The target is 50S ribosomal protein L7 from Clostridiaceae.

Target sequence: MSRFLSFLGITRKSGNAVLGYNKNEETLRTGRLHLLIVSKDAAQNTKEKFVKLAGEAGVPLIEDFTPYELGQALGMDEIAVVGIKDAKMAAKLLSIAGQGQENNK

Starting nanobody sequence: QLQLVESGGGLVQPGGSLRLSCEASGFISELKGVGWYRQAPGKQRELVAFIYNNGMLLYADSVKGRFTISRDNAKNTVYLQMNSLRPEDTAIYYCAASRYATRSRIAYWGKGTPVTVSS

Predicted starting complex, target first:
């Protein structure tokens, strides 16, 4: 629905999305991620772990969306952690996010 | 302990330019994200521009093409070049920083520098 979530779906269809906790932890350590998305409703220890790992790896992190919203965008039920392997797609997602998720108010 | 001090604000006519500076008391290279926010009277503080430690840049739609963020690690300074200023840009501008590569964890704020754009 949102432009962010629509483009996120494209990243998966093109093979540029990394899905889930374990795969993203592994991929972060190899230096191949350019953006990390962790659901705002992920467990606190998951959020804190990926905030730390992303910071160490120099990878921007977005903490937004519910696991359901991310799942729907990616053709899944729910997902809490999504990484982006392509630098141009990562920059596009960050640009969309910077325009602000207006609200809900 | 880390402090951010903004400067460069002021009164300017529409169409004019200003360059804001933000000096950090610690090494700016240790900050994973730095940027500028602004708050107009009666409104919520909003993002203007942000730069991540991997070099990615982020701009609000309202300022794209007119504002440029940059940083100079040797001078521990973040800049905001504001061109083609409009009355809607009137606000207090705040430097903001995080030790994490995310805007959701900003821990350091400057005191703000006021910018007024008025004919």
């Amino acid at each position: 629905m949102s432009r962010f979530l629509s483009f996120l779906g494209i990243t998966r269809k093109s093979g540029n999305a990394v899905l889930g906790y374990n795969k993203n932890e592994e991929t972060l350590r190899t230096g191949r991620l350019h953006l990390l998305i962790v659901s705002k409703d992920a467990a606190q220890n998951t959020k804190e772990k990926f905030v730390k790992l992303a910071g160490e790896a120099g990878v921007p992190l977005i903490e937004d969306f519910t696991p359901y919203e991310l799942g729907q965008a990616l053709g899944m039920d729910e997902i809490a952690v999504v990484g982006i392997k392509d630098a141009k797609m990562a920059a596009k997602l960050l640009s969309i996010a910077g325009q602000g998720q207006e609200n809900n108010k | 302990q880390l402090q951010l001090v903004e400067s460069g604000g002021g009164l300017v006519q529409p169409g004019g330019s200003l360059r804001l500076s933000c000096e950090a008391s610690g090494f700016i290279s240790e900050l994973k994200g730095v940027g500028w926010y602004r708050q107009a009277p009666g409104k919520q503080r909003e993002l203007v521009a942000f730069i991540y430690n991997n070099g990615m840049l982020l701009y609000a739609d309202s300022v794209k093409g007119r504002f440029t963020i940059s940083r100079d690690n040797a001078k521990n300074t973040v800049y905001l070049q504001m061109n083609s200023l409009r009355p809607e840009d009137t606000a207090i501008y705040y430097c903001a920083a995080s030790r994490y590569a995310t805007r959701s964890r900003i821990a350091y704020w400057g005191k703000g520098t006021p910018v007024t754009v008025s004919s």

Every structure here is a computed model, and every statement about binding is a prediction drawn from the modelled interface, not a measurement.

The first mutant carries N54H in the binder's CDR2, with residues numbered sequentially along each chain. The starting design is the reference for comparison, and since it has no reliable placement on the target, Asn54 has no partner we can name. Predicted affinity falls. The mutant cannot be placed reliably either, so there are no contacts to explain why.

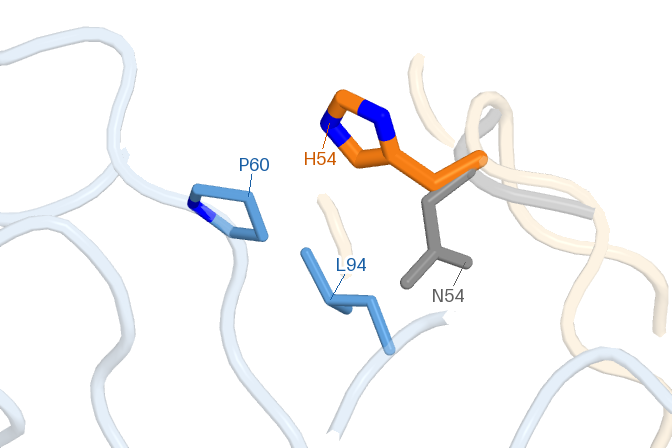
N54H near target Pro60 and Leu94, with the old binder laid onto the new pose, the old side chain in gray, the new one in orange and target residues in blue. In every panel, a dashed line is a polar contact in that particular model; some don't hold up in repeat predictions, and the text doesn't count them.

Next, M56V in CDR2 is combined with T102V and R105T in CDR3, three positions without defined contacts in the reference. Together they are predicted to impair binding. The docking stays uncertain, and we cannot tell whether the shorter side chain at 56, the lost hydroxyl at 102 or the lost charge at 105 is responsible.

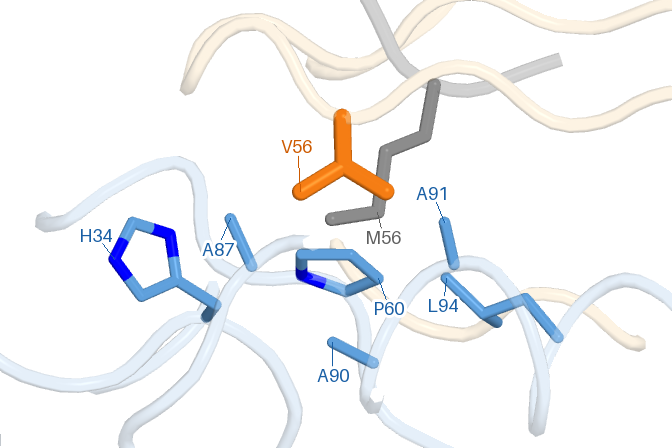
M56V among target His34, Pro60, Ala87, Ala90, Ala91 and Leu94.

Y52G, Y59L and T102A remove two aromatic rings from CDR2 and trim a threonine in CDR3. What the old residues touch is unknown. Predicted affinity falls, and the binder still has no settled orientation. A glycine in place of tyrosine could loosen the loop, but that is general chemistry and not something the model shows.

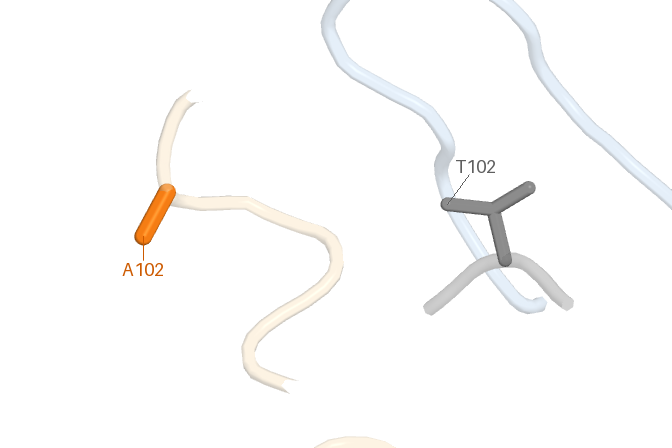
T102A, with the old binder laid onto the new pose and no target residue close enough to draw.

Within CDR3, Y100L swaps a ring for a branched aliphatic group and R103Q replaces a positive charge with a neutral amide. Neither Tyr100 nor Arg103 has an assignable partner in the reference. The pair is predicted to impair binding, and without a trustworthy complex the cause remains open.

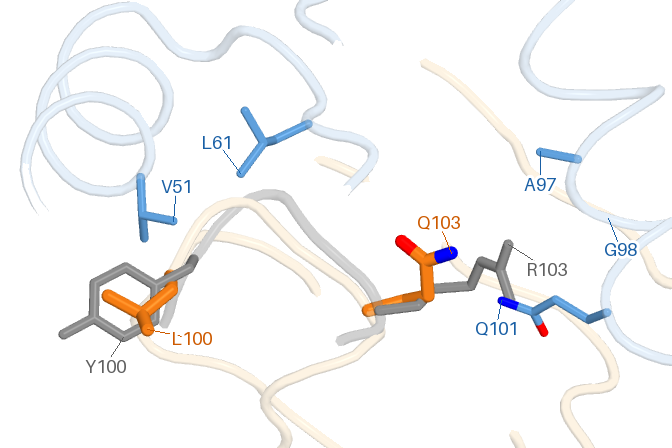
Y100L and R103Q with target Val51, Leu61, Ala97, Gly98 and Gln101.

T102M on its own puts a long, flexible thioether in place of binder Thr102, whose surroundings are undefined. Here predicted affinity falls. No dependable contacts emerge, but the loss belongs to this one edit, which suggests that methionine suits the position less well than a small polar residue.

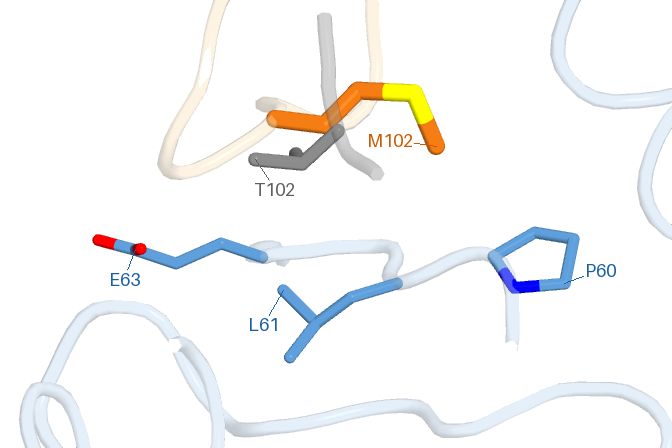
T102M beside target Pro60, Leu61 and Glu63.

Another single edit, R105Q, neutralizes binder Arg105, which likewise has no established partner in the reference. The change is predicted to impair binding. Arginine's charge or reach may be useful here, although the mutant's placement is too uncertain to say what it would engage.

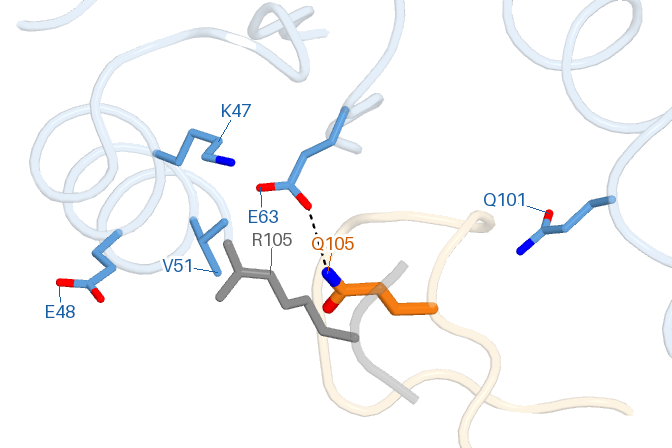
R105Q with target Lys47, Glu48, Val51, Glu63 and Gln101.

Y52W and A101F add aromatic bulk to CDR2 and CDR3, while L58N makes a hydrophobic CDR2 position polar. The reference offers no firm contacts for any of the three. With these edits predicted affinity falls. The binding mode remains unresolved, so the effects of bulk and polarity cannot be separated.

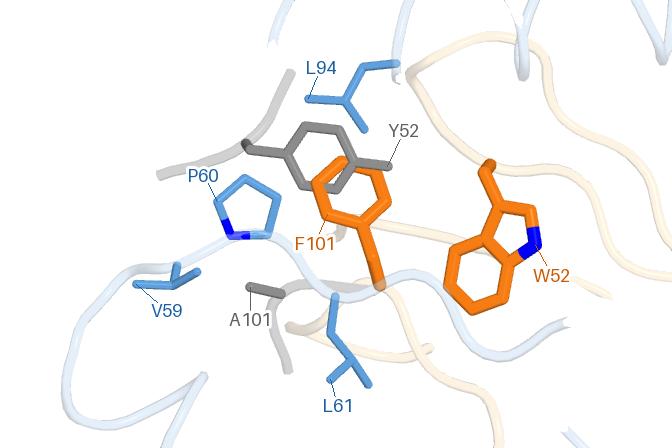
Y52W and A101F near target Val59, Pro60, Leu61 and Leu94.

Y52H and Y59P replace the two CDR2 tyrosines, still without known partners, with an imidazole and a proline. This combination is predicted to impair binding, and the starting design remains the reference. Proline removes a backbone NH and restricts the chain, which might distort this stretch, but there is no reliable pose to check that against.

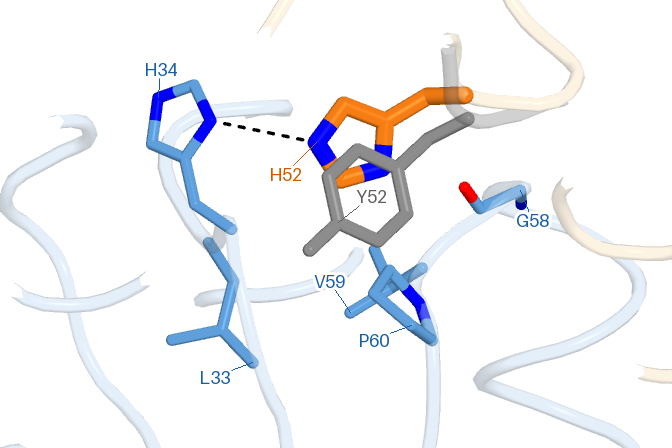
Y52H with target Leu33, His34, Gly58, Val59 and Pro60, the old binder laid onto the new pose.

N53I and A101T introduce a β-branched residue into each of CDR2 and CDR3, where Asn53 and Ala101 have no defined contacts. Predicted affinity rises sharply, and this mutant becomes the reference. The binder now has a well-defined pose. Its Ile53 rests on target Gly58, while Thr101 lies against target Gly55, Gly58 and Val59, hydrogen bonds to the Val59 backbone and forms a main-chain hydrogen bond with target Leu61. The target runs from a helix into a loop here, and its glycines leave the backbone accessible. A nonpolar side chain to cover that surface and a small hydroxyl-bearing one to bond with it seem a good match, though neither edit can be credited alone.

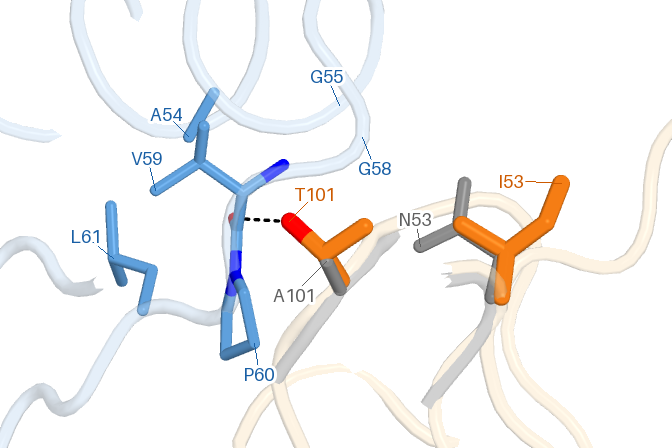
N53I and A101T with target Ala54, Gly55, Gly58, Val59, Pro60 and Leu61.

On that background come I53S, T101W and R105K. Binder Ile53 and Thr101 make the contacts just described, and Arg105 lies against target Val51 while forming salt bridges with Glu48 and Glu63. Predicted affinity falls steeply, and the defined pose is lost. Tryptophan is plausibly too large for a position so close to the target backbone, but serine also offers less nonpolar surface, and lysine cannot reproduce arginine's hydrogen-bonding geometry.

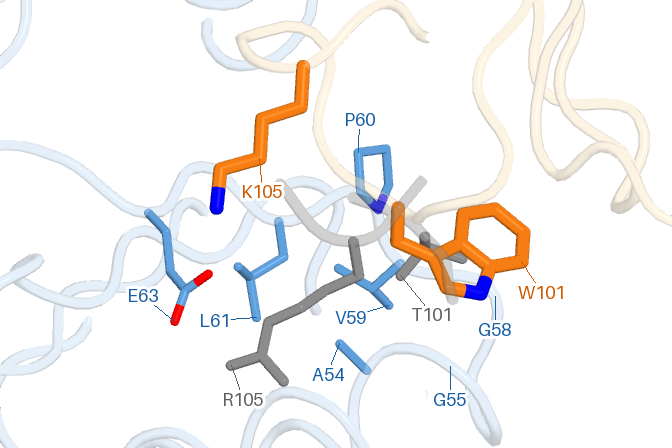
T101W and R105K with target Ala54, Gly55, Gly58 through Leu61, and Glu63.

N54I changes only binder Asn54, which sits against target Pro60 in the reference. The edit is predicted to impair binding severely. The binder no longer docks in a credible way, even though a hydrophobic residue next to proline looks reasonable on paper. Asparagine tolerates backbone conformations that β-branched residues disfavor, so the problem may lie in the shape of CDR2.

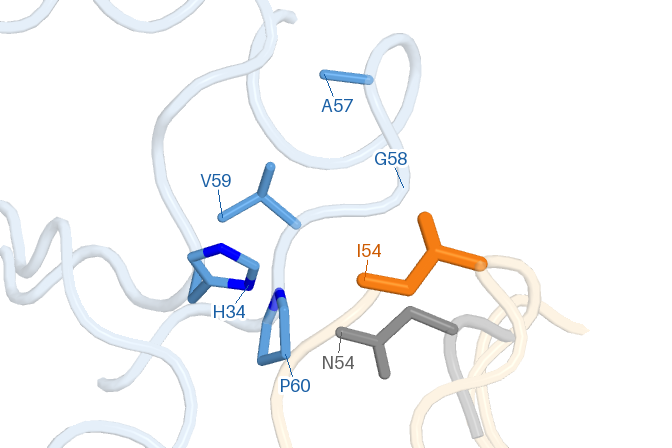
N54I beside target His34, Ala57, Gly58, Val59 and Pro60.

Y52V, I53H and M56Y all fall within CDR2. In the reference, Tyr52 contacts target Pro60 and Leu94, Ile53 covers Gly58, and Met56 lies on the helical residues Ala90 and Leu94. The result is a large fall in predicted affinity, with no dependable pose left. Reshaping so much of a mostly nonpolar surface probably spoils its fit, but the share of each edit is unknown.

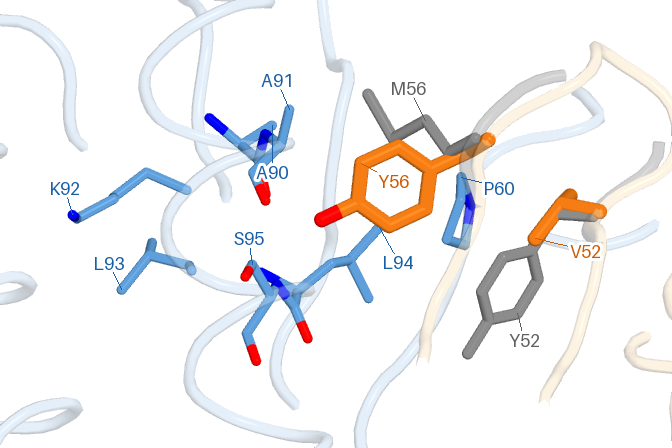
Y52V and M56Y with target Pro60 and Ala90 through Ser95, the mutant laid onto the earlier design's pose.

L58V shortens binder Leu58 by one carbon, at a spot where it touches Leu94, Ser95 and Gly98 on a target helix. This is predicted to improve binding greatly, and Val58 joins Ile53 and Thr101 in the reference. The valine keeps only the contact with Leu94, and a hydrogen bond from the binder's framework residue Asp61 to target Gln99 disappears. Those losses do not explain the gain. One possibility is that the more compact side chain lets the binder settle more comfortably against the helix.

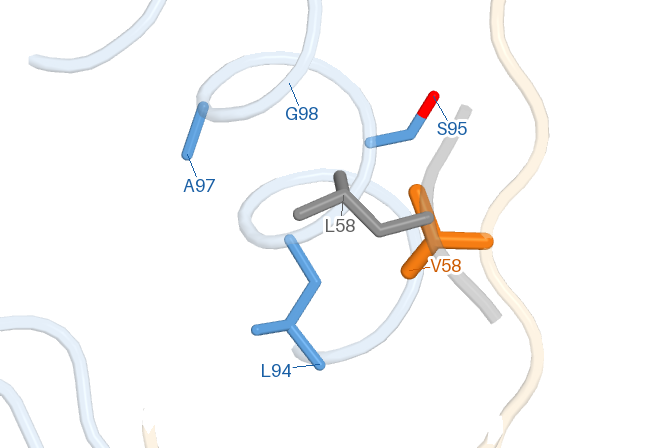
L58V facing target Leu94, Ser95, Ala97 and Gly98.

Y52L and N54Q alter two binder residues that both touch target Pro60, with Tyr52 also reaching Leu94. Predicted affinity falls a long way, and the placement becomes uncertain again. Aromatic rings stack well on proline, so leucine may be a poor substitute between Pro60 and Leu94, although the longer amide at 54 could also be at fault.

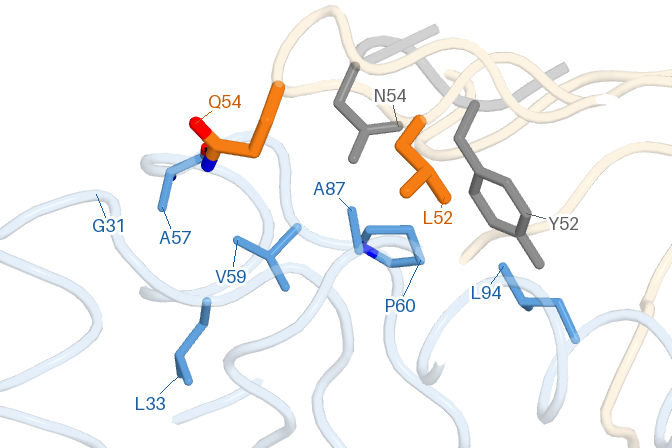
Y52L and N54Q with target Gly31, Leu33, Ala57, Val59, Pro60, Ala87 and Leu94.

Y59S removes the ring from binder Tyr59, which only grazes target Ser95 and Gln99. Predicted affinity is essentially unchanged, so the reference keeps its tyrosine. Ser59 makes a backbone hydrogen bond to target Ser95. The ring apparently contributes little, as its marginal contact would suggest.

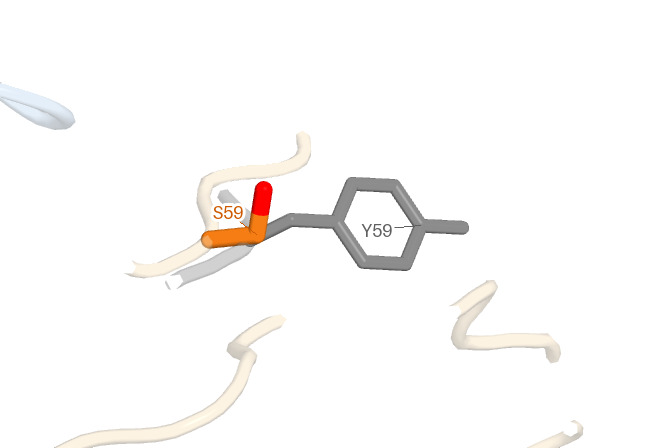
Y59S, with no target residue near enough to be drawn.

With N54T, a small hydroxyl-bearing residue replaces the binder asparagine that rests on target Pro60. The edit is predicted to impair binding and is not kept. Thr54 touches target Gly58 instead, and binder Asp61 regains its hydrogen bond to Gln99, evidently without making up the difference. Histidine, isoleucine and threonine have each done worse than asparagine as single edits, which may reflect the conformation this loop prefers more than any one contact.

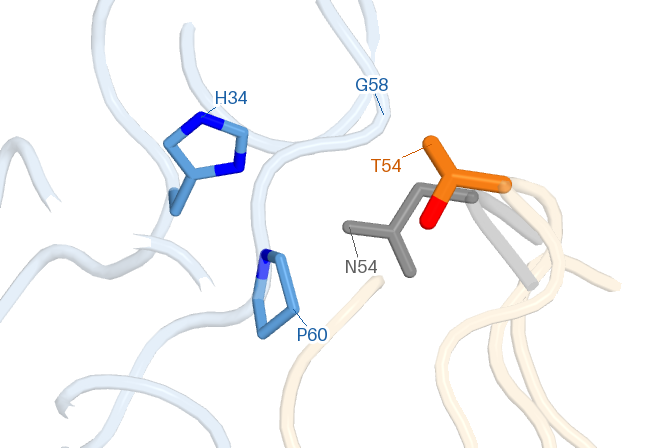
N54T near target His34, Gly58 and Pro60.

I53Y, N54K and T102S span CDR2 and CDR3. In the reference, Ile53 covers target Gly58, Asn54 touches Pro60, and Thr102 lies against Leu61 and hydrogen bonds to its backbone. Predicted affinity rises, and all three edits are kept. Tyr53 spreads over target Gly55 and Gly58 and hydrogen bonds to the backbone of Gly55 and Glu56, while Lys54 leans on Gly58. Ser102 still touches Leu61, but its hydrogen bond now goes to target Glu63. Elsewhere, binder Asp61 gains a salt bridge with target Lys92. Against that, binder Lys64 and Ser104 lose their hydrogen bonds to target Ser95 and Glu63 respectively, and Arg105 loses its salt bridge with Glu48.

Tyrosine is an appealing explanation, since its ring can cover the glycines while its hydroxyl reaches backbone at the end of the helix. No mutant isolates it, however. Lys54 trades Pro60 for Gly58 just as Thr54 does, so it may be helping, neutral, or a cost that the other edits outweigh.

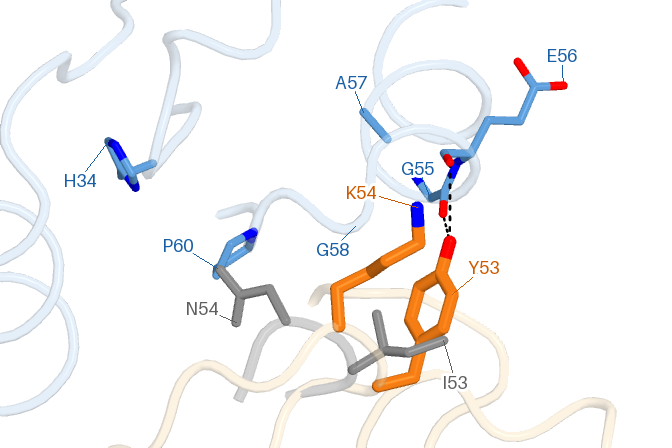
I53Y and N54K with target His34, Gly55, Glu56, Ala57, Gly58 and Pro60.

That mutant is the best of the series. It differs from the start by N53Y, N54K, L58V, A101T and T102S, has a confidently modelled interface, and is predicted to bind far better.

Final nanobody sequence: QLQLVESGGGLVQPGGSLRLSCEASGFISELKGVGWYRQAPGKQRELVAFIYYKGMLVYADSVKGRFTISRDNAKNTVYLQMNSLRPEDTAIYYCAASRYTSRSRIAYWGKGTPVTVSS

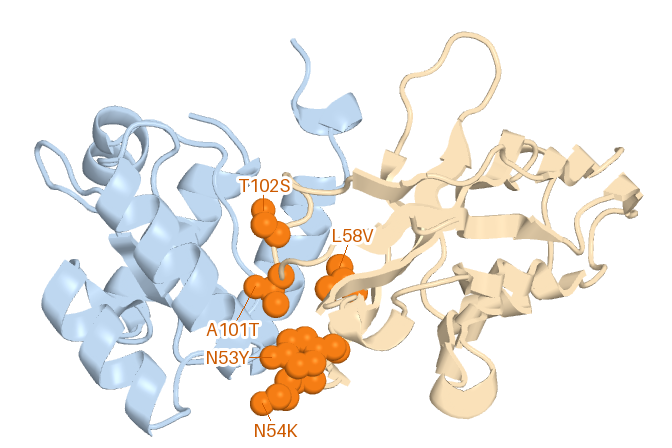
The whole final complex, with the target in pale blue, the binder in pale orange and the side chains that differ from the start as orange spheres.

The predictions favor a binder that engages the target's accessible backbone from Gly55 to Leu61. At binder position 101 that means a small residue such as threonine, which bonds to the Val59 backbone and leaves room for main-chain pairing with Leu61. At 53 it means a side chain that covers target Gly58, either isoleucine or a tyrosine that adds backbone hydrogen bonds. Position 102 suits a small hydroxyl-bearing residue beside target Leu61, and 105 suits an arginine that lies on Val51 and pairs with Glu63.

They also favor nonpolar contact with target Pro60 and Leu94, with binder Tyr52 spanning the two and a compact valine, in preference to leucine, at 58 against the helix. The framework extends this side of the interface, Leu47 making a main-chain hydrogen bond with target Gly98 and Asp61 pairing with Lys92. Binder position 59 accepts tyrosine or serine about equally.

The clearest things to avoid are the single edits predicted to impair binding: histidine, threonine and especially isoleucine at 54, methionine at 102, and glutamine at 105. Replacing Tyr52 or putting a large aromatic at 101 also accompanies lower predicted affinity every time, but always alongside other edits, so those cautions are less certain.